# Shaping a nanobody against a TonB C-terminal domain

Picture a stretch of beta strands with loops at its edges, mixing hydrophobic and charged side chains. This is the surface our nanobody covers on a TonB C-terminal domain-containing protein from Chondromyces crocatus.

Here is the target: MTGDVPKIDQKLAKLTDKIATCIADHGGLSAKSATLKLQFLVRTTGRAESVEIASKKSISDEAAQCVRTLLKGRSVGTPSDDPTGVTLTITLKPR

And here is our starting nanobody: DVQLVESGGGLVQPGGSLRLSCAASESSSNNYIMAWYRQGPGEQRELVAVITSSGSAAYADSVKGRFTISRDNAKNMVYLLMSNLRPEDTAVYYCNRLWESPWGQGTQVTVSS

Predicted complex (target, then binder):
């Protein structure tokens, strides 16, 4: 159970449009697919702490930082363990 | 498949210090959030400390200020420096990729006068 935060998918679903905007505002996607991997820590406050870009492929530095900023301090849900970590993998495809 | 080998445990007096080591068989572990867990007698395994791939760390409240997790990605190593040890820290200590890898044998830490 990587970063067992039971409500995280529900909380992150609300960011889908904002993530797409980050990509569009910073070069968009010219490749057939792109991957962004972020890591963050979660304590009992349920907020994402120490949000870091772990890796990226076919995404500009600026777009990755935009997404990182969206997650910084965001409520992601109460973790089952305190502390815990989350690896969030975002796969993006152009329309 | 990754193999994680814990070492550095032992018998220590209260107030003492130990440094645990976690050796990974593959450099692929450098991209994972790594954690130390412990399991005391008759207890469930509990997370003690966590560290991101770039070195940001967090600690369970019971060990905050006494334990320090660190990593050396060049050597595929994760460490846990334990200071001011207490009898309640007695446990088998394990490292893991947040439950995403097989458990190793662990390393026993015993704090007793």
């Amino acid at each position: 159970m990587t970063g067992d935060v039971p409500k995280i998918d529900q909380k992150l679903a609300k960011l889908t449009d904002k993530i797409a905007t980050c990509i569009a505002d910073h070069g968009g996607l010219s490749a057939k697919s792109a991957t962004l991997k972020l890591q963050f820590l979660v304590r009992t406050t349920g907020r994402a702490e120490s949000v870091e870009i772990a890796s990226k492929k076919s995404i500009s530095d600026e777009a990755a930082q935009c997404v990182r900023t969206l997650l910084k301090g965001r409520s992601v849900g109460t973790p089952s363990d305190d502390p815990t970590g989350v690896t969030l993998t975002i796969t993006l495809k152009p329309r | 498949d990754v193999q994680l080998v814990e070492s550095g445990g032992g018998l220590v007096q209260p107030g003492g210090s130990l440094r645990l080591s976690c050796a990974a068989s593959e450099s692929s572990s450098n991209n994972y959030i790594m954690a130390w867990y412990r399991q005391g007698p008759g207890e469930q395994r509990e997370l003690v400390a966590v560290i991101t791939s770039s070195g940001s760390a967090a600690y369970a409240d019971s060990v905050k200020g006494r334990f320090t997790i660190s990593r050396d990605n060049a050597k595929n190593m994760v460490y846990l420096l334990m200071s001011n040890l207490r009898p309640e820290d007695t446990a088998v200590y394990y490292c893991n990729r947040l439950w995403e890898s097989p458990w190793g044998q662990g390393t026993q830490v015993t704090v007793s006068s």

Every structure and every verdict on binding comes from prediction, not measurement. We compare each design with its parent, the best so far, and number residues sequentially along each chain, without an antibody scheme.

## Ser53 to Asn

With Ser53 to Asn, predicted binding comes out weaker than the parent's. This CDR2 serine hydrogen-bonds to the target's Gln39 through both backbone and side chain. Asparagine may be too long, though the design has no reliable pose to inspect.

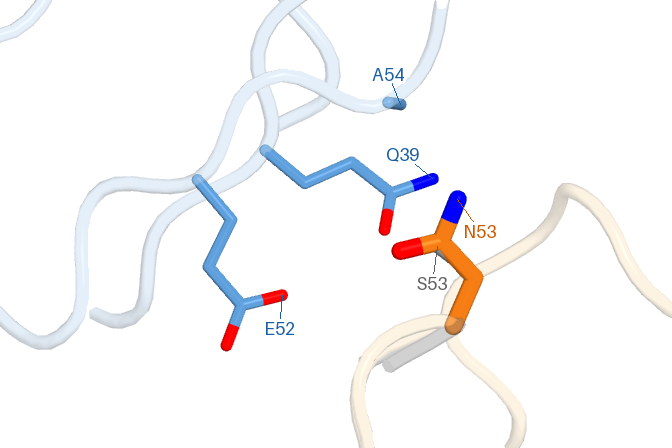
Ser53 to Asn on the parent's pose, old side chain gray and new orange, with target Gln39, Glu52 and Ala54 blue. The close-ups each come from a single predicted structure, whose polar contacts are dashed; a bond that most other predictions lack is treated as absent in the text.

## Asn31 to Thr, Leu98 to Thr

Against the parent, threonines at 31 and 98 likely lose on binding. Asn31 in CDR1 makes a backbone hydrogen bond to target Gln39, and Leu98 in CDR3 rests on target Gly85. The new placement is uncertain, and we cannot separate the changes.

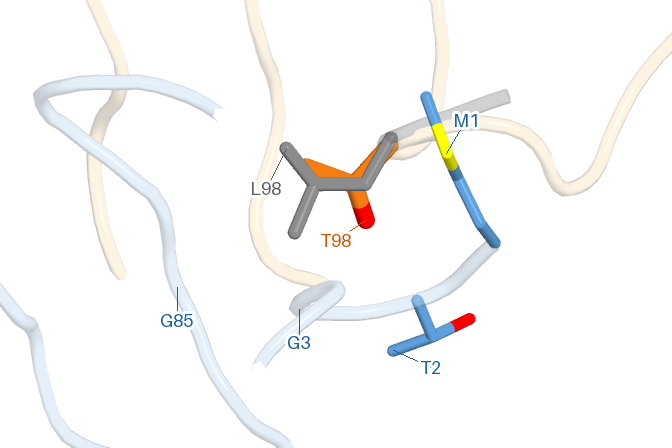
Leu98 to Thr on the parent's pose, with target Met1, Thr2 and Gly85.

## Tyr59 to Arg

The predicted outcome of Tyr59 to Arg is essentially unchanged engagement, so we keep the parent. Either CDR2 residue bonds to target Arg43 through its backbone, which may explain the tolerance.

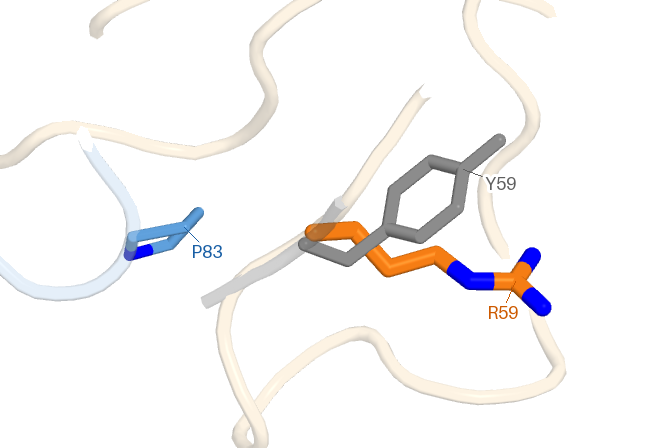
Tyr59 to Arg, with target Pro83.

## Asn31 to Val, Ser56 to Asp

With Asn31 to Val and Ser56 to Asp, computed binding comes out weaker, and no dependable pose emerges. Ser56 hydrogen-bonds to target Glu52, which could repel an aspartate, but the valine may also contribute.

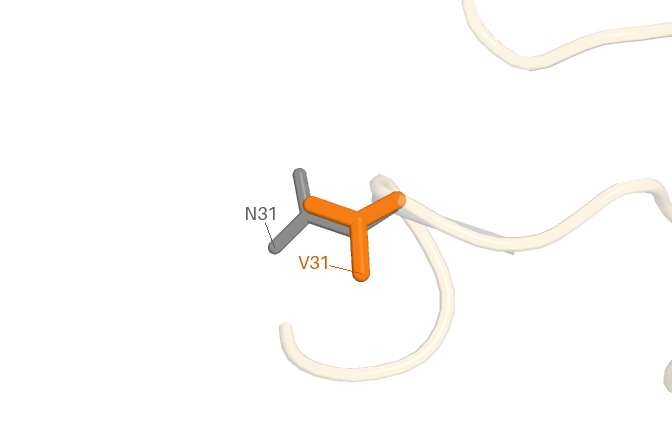
Asn31 to Val on the parent's pose, with no target residue close enough to draw.

## Ser53 to Met

Against the parent, Ser53 to Met loses heavily on predicted binding. The model cannot place this nanobody with confidence. As with asparagine, a larger residue seems a poor substitute for the small hydroxyl bonded to target Gln39.

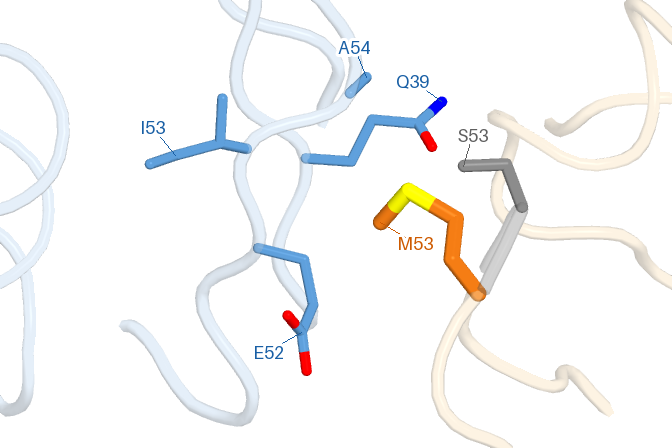
Ser53 to Met, with target Gln39, Glu52, Ile53 and Ala54.

## Asn30 to Ser, Ile33 to Phe

For Asn30 to Ser with Ile33 to Phe, the modelled outcome is better engagement, and both CDR1 changes carry forward. Ile33 lies against target Gln39, Gly85 and Val86. The phenylalanine instead spreads across target Gln39, Phe40, Leu41, Ser50 and Glu52, adding a backbone hydrogen bond to Gln39.

The pose shifts too: the binder's Arg97 gains a backbone bond to target Gln39 as Asn31 loses its own. Position 30 has no lasting contact either way, so the broad ring is the plausible contributor, though it is not tested alone.

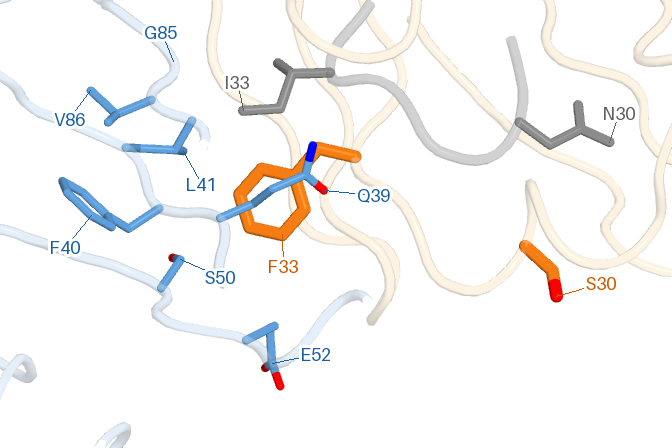
Ile33 to Phe and Asn30 to Ser, with target Gln39, Phe40, Leu41 and Glu52.

## Asn31 to Asp, Tyr32 to Ala, Thr52 to Ile

With Asp31, Ala32 and Ile52 in the binder, predicted binding comes out far weaker. In the parent, Tyr32 leans on target Lys37 and Ala54, and Thr52 on target Leu41. Removing the ring could cost packing, but three changes and an unsettled pose leave the cause open.

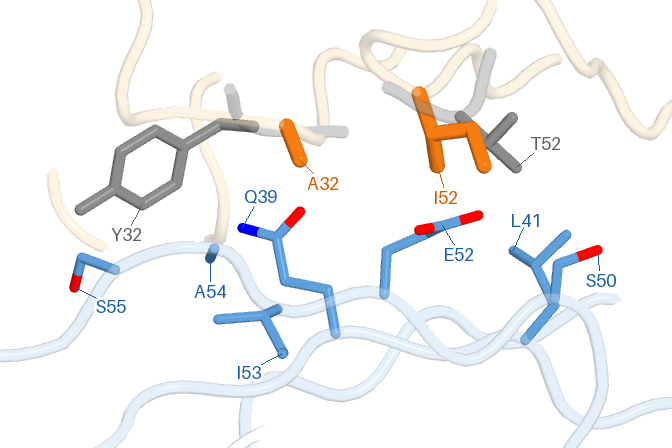
Tyr32 to Ala and Thr52 to Ile, with target Leu41, Glu52 and Ala54.

## Val50 to Ala, Thr52 to Pro, Ser54 to Trp

Against the parent, a CDR2 carrying Ala50, Pro52 and Trp54 likely loses on binding. Alanine still meets target Leu41, position 52 trades that leucine for target Glu52, and tryptophan's backbone bonds to the same glutamate. The binder's Ala58 leaves target Pro83, so perhaps new polar contacts fail to repay lost hydrophobic ones.

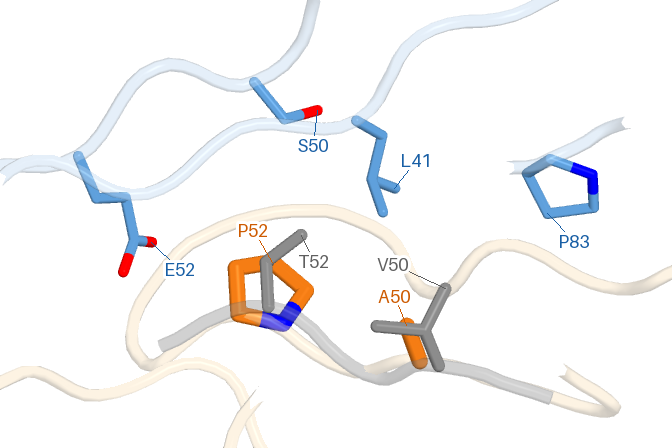
Val50 to Ala and Thr52 to Pro, with target Leu41, Glu52 and Pro83.

## Ala58 to Phe, Leu98 to Met, Glu100 to Tyr

The computed result of introducing Phe58, Met98 and Tyr100 is a loss of engagement. Position 58 moves from target Pro83 to Leu41, position 98 drops its backbone bond to target Thr87, and position 100 gives up both Thr87 and a salt bridge to target Lys37. Any of these could matter.

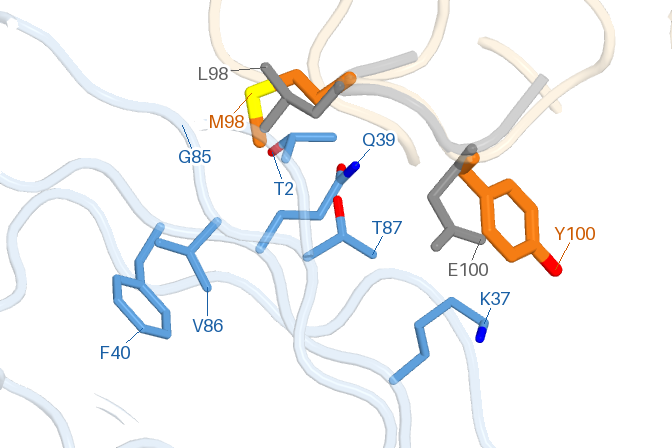
Leu98 to Met and Glu100 to Tyr, with target Lys37, Gln39, Gly85 and Thr87.

## Ser53 to Asp

With Ser53 to Asp, modelled binding comes out weaker. In this parent, serine only grazes target Glu52. Aspartate presses against it, and the two negative charges presumably repel.

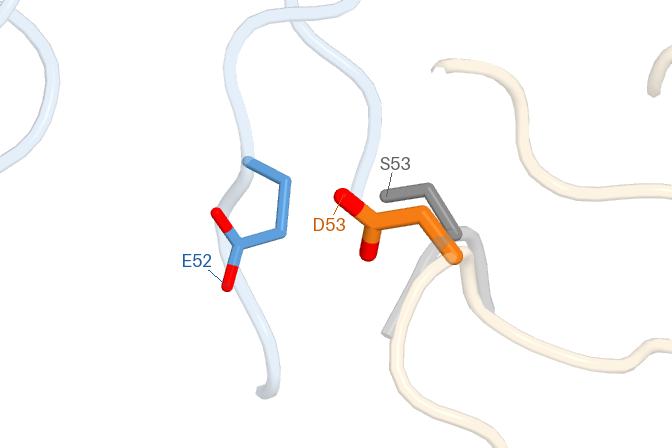
Ser53 to Asp, with target Glu52.

## Phe33 to Ala, Thr52 to Ile, Leu98 to Phe

Against the parent, a binder with Ala33, Ile52 and Phe98 is expected to lose badly, and its placement is unclear. Alanine removes the ring covering target Gln39 through Leu41, an obvious suspect. But Thr52 also touches that leucine, and Leu98 contacts target Gln39, Gly85 and Thr87.

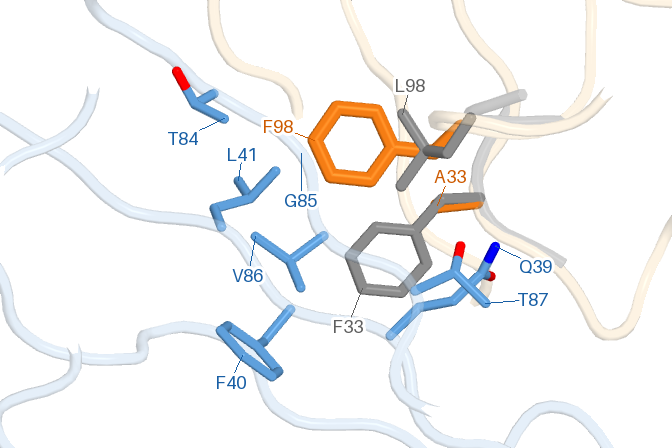
Leu98 to Phe and Phe33 to Ala on the parent's pose, with target Gln39, Leu41, Gly85 and Thr87.

## Glu100 to Leu

The predicted outcome of Glu100 to Leu is improved engagement, and this design becomes the parent. The CDR3 glutamate lies against target Lys37 and Thr87, forming a salt bridge with the lysine. Leucine keeps the threonine contact and forfeits the bridge. Perhaps that bridge barely repays the cost of taking water from a charge, but the contacts alone do not explain the gain.

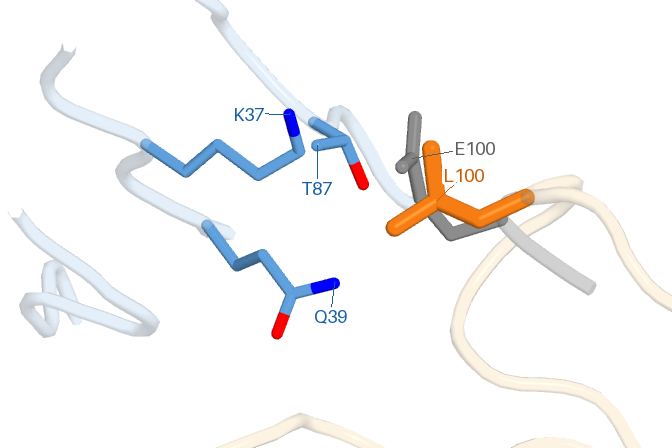
Glu100 to Leu, with target Lys37, Gln39 and Thr87.

## Phe33 to Trp, Ser56 to Ile

With Phe33 to Trp and Ser56 to Ile, computed binding comes out far weaker, without a trustworthy pose. Ser56 has no stable partner here, while Phe33 sits against target Gln39 and its neighbors. I suspect the larger ring does not fit, though the changes come together.

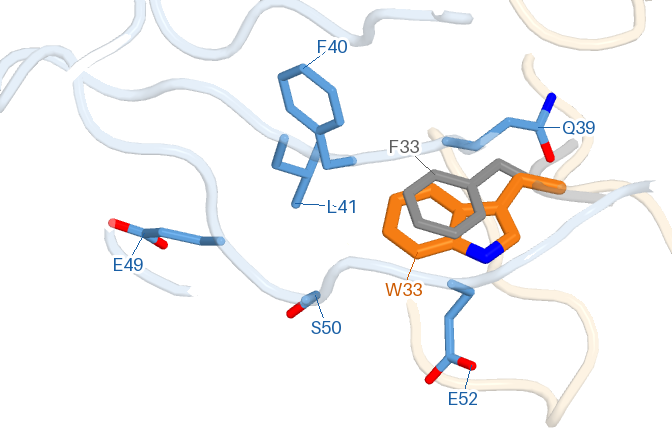
Phe33 to Trp, with target Gln39, Phe40, Leu41 and Glu52.

## Phe33 to Tyr, Val50 to Ile, Trp99 to Ala

Against the parent, a binder with Tyr33, Ile50 and Ala99 likely ties on binding, so the parent stays. Tyrosine adds hydrogen bonds to the backbone of target Leu41 and Ser50, isoleucine reaches target Pro83, and position 99 remains peripheral. Meanwhile, the binder's Arg97 and Leu98 lose their backbone bonds to the target, possibly cancelling the gains.

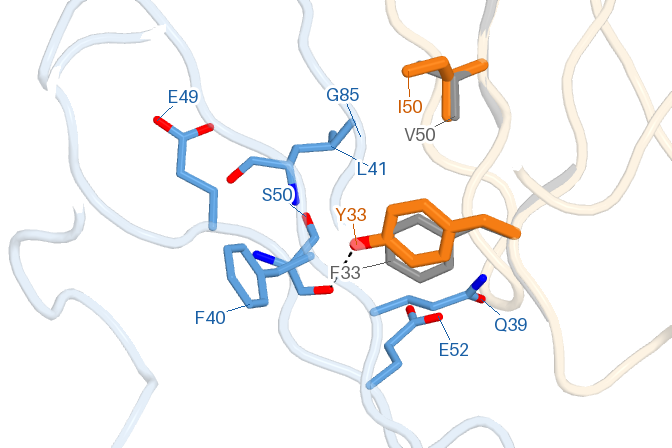
Phe33 to Tyr and Val50 to Ile, with target Gln39, Leu41 and Ser50.

## Ser56 to Ile, Ala57 to Thr, Ala58 to Leu

The modelled result of placing Ile56, Thr57 and Leu58 in CDR2 is a large improvement in engagement, and we keep all three. Where Ala58 reaches only target Pro83, leucine spans Leu41, Pro83 and Thr84. Thr57 gains a backbone bond to target Arg43, while Ile56 just brushes the surface.

The framework gains contacts too, with Leu47 meeting target Thr84 and Asp61 meeting target Asp82. Fuller hydrophobic packing is an attractive explanation, but the credit belongs to the group.

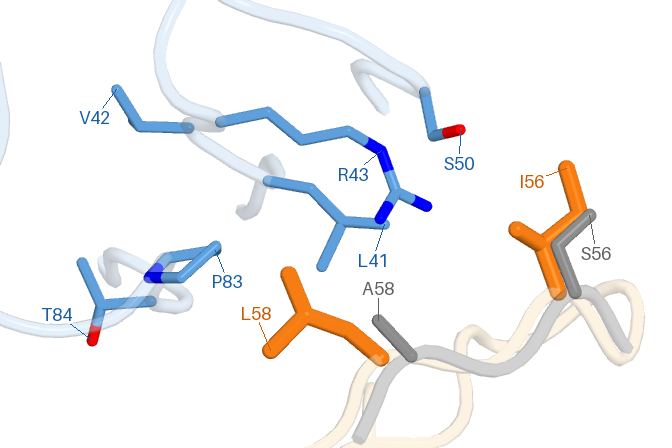
Ala58 to Leu and Ser56 to Ile, with target Leu41, Arg43, Pro83 and Thr84.

## Thr52 to Met, Ile56 to Gln, Arg97 to Lys

With Met52, Gln56 and Lys97 in the binder, predicted binding comes out far weaker. The parent's Thr52 rests on target Leu41, and its Arg97 backbone bonds to target Gln39. Methionine might crowd that leucine, but we have no convincing pose to check.

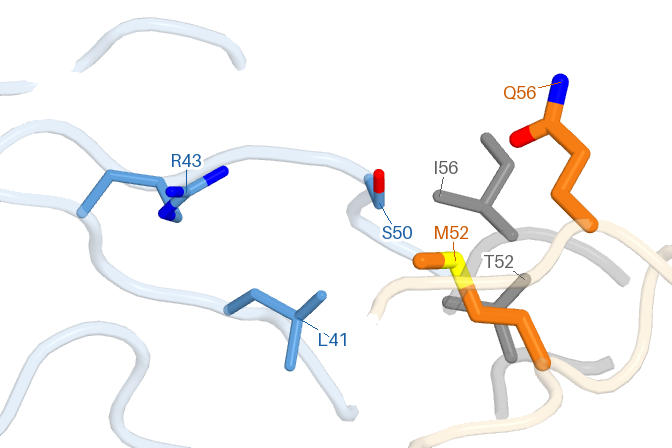
Thr52 to Met and Ile56 to Gln, with target Leu41, Arg43 and Ser50.

## Tyr32 to Phe, Leu58 to Met

Against the parent, Tyr32 to Phe with Leu58 to Met likely loses on binding. Phenylalanine stays on target Ala54 but lacks the hydroxyl for bonding to target Ser55. Methionine keeps leucine's partners and adds target Arg43, while the binder's Thr57 loses its bond to that arginine. Either missing hydrogen bond could be responsible.

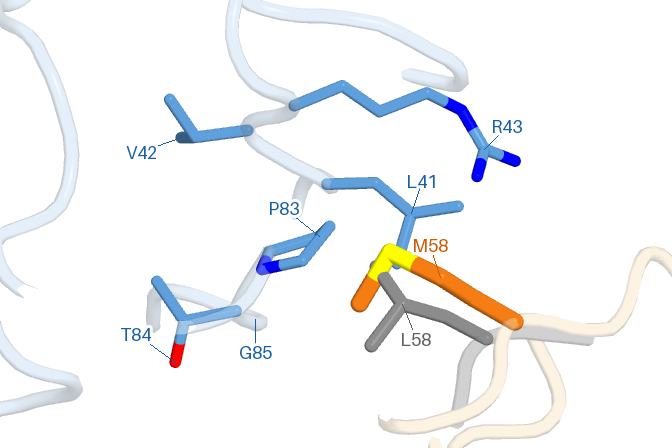
Leu58 to Met, with target Leu41, Arg43, Pro83 and Thr84.

## Leu58 to Trp

The computed outcome of Leu58 to Trp is a large loss of engagement. Of leucine's partners, tryptophan retains only target Pro83, and the binder's Leu47, Thr52 and Thr57 lose contacts too. The bulky ring seems to wedge the surfaces apart.

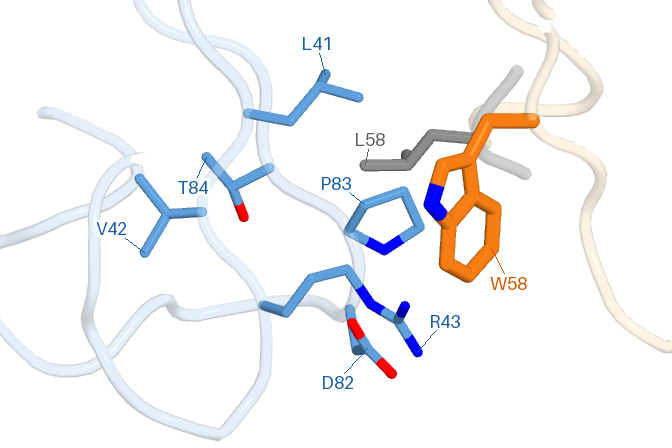
Leu58 to Trp, with target Leu41, Arg43, Pro83 and Thr84.

## What this target wants

Our best design combines Asn30 to Ser, Ile33 to Phe, Ser56 to Ile, Ala57 to Thr, Ala58 to Leu and Glu100 to Leu. Its interface is confidently modelled, and it is predicted to bind far better than the starting nanobody.

Here is its sequence: DVQLVESGGGLVQPGGSLRLSCAASESSSSNYFMAWYRQGPGEQRELVAVITSSGITLYADSVKGRFTISRDNAKNMVYLLMSNLRPEDTAVYYCNRLWLSPWGQGTQVTVSS

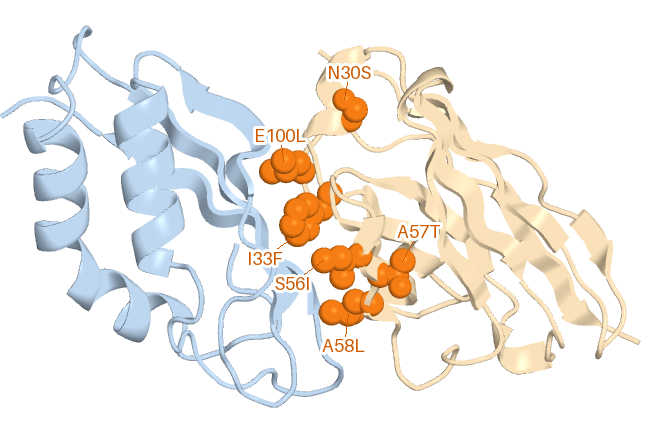
The whole final complex, target pale blue and binder pale orange, with side chains that differ from the start as orange spheres.

The predictions favor hydrophobic side chains of well-matched size. They put phenylalanine at binder position 33, over target Gln39 through Leu41, with tyrosine tolerated in one combination. They favor leucine at 58, between target Leu41 and Pro83, and leucine over glutamate at 100, beside target Thr87.

Around this packing, the backbones of binder residues 33, 57, 97 and 98 bond to target Gln39, Arg43 and Thr87. The binder's Tyr32, Thr52 and Leu98 look worth keeping, although they are only ever replaced alongside other changes.

Finally, the predictions disfavor tryptophan at 58, probably tryptophan or alanine at 33, and swapping the binder's small Ser53 for something larger or for an acid facing target Glu52.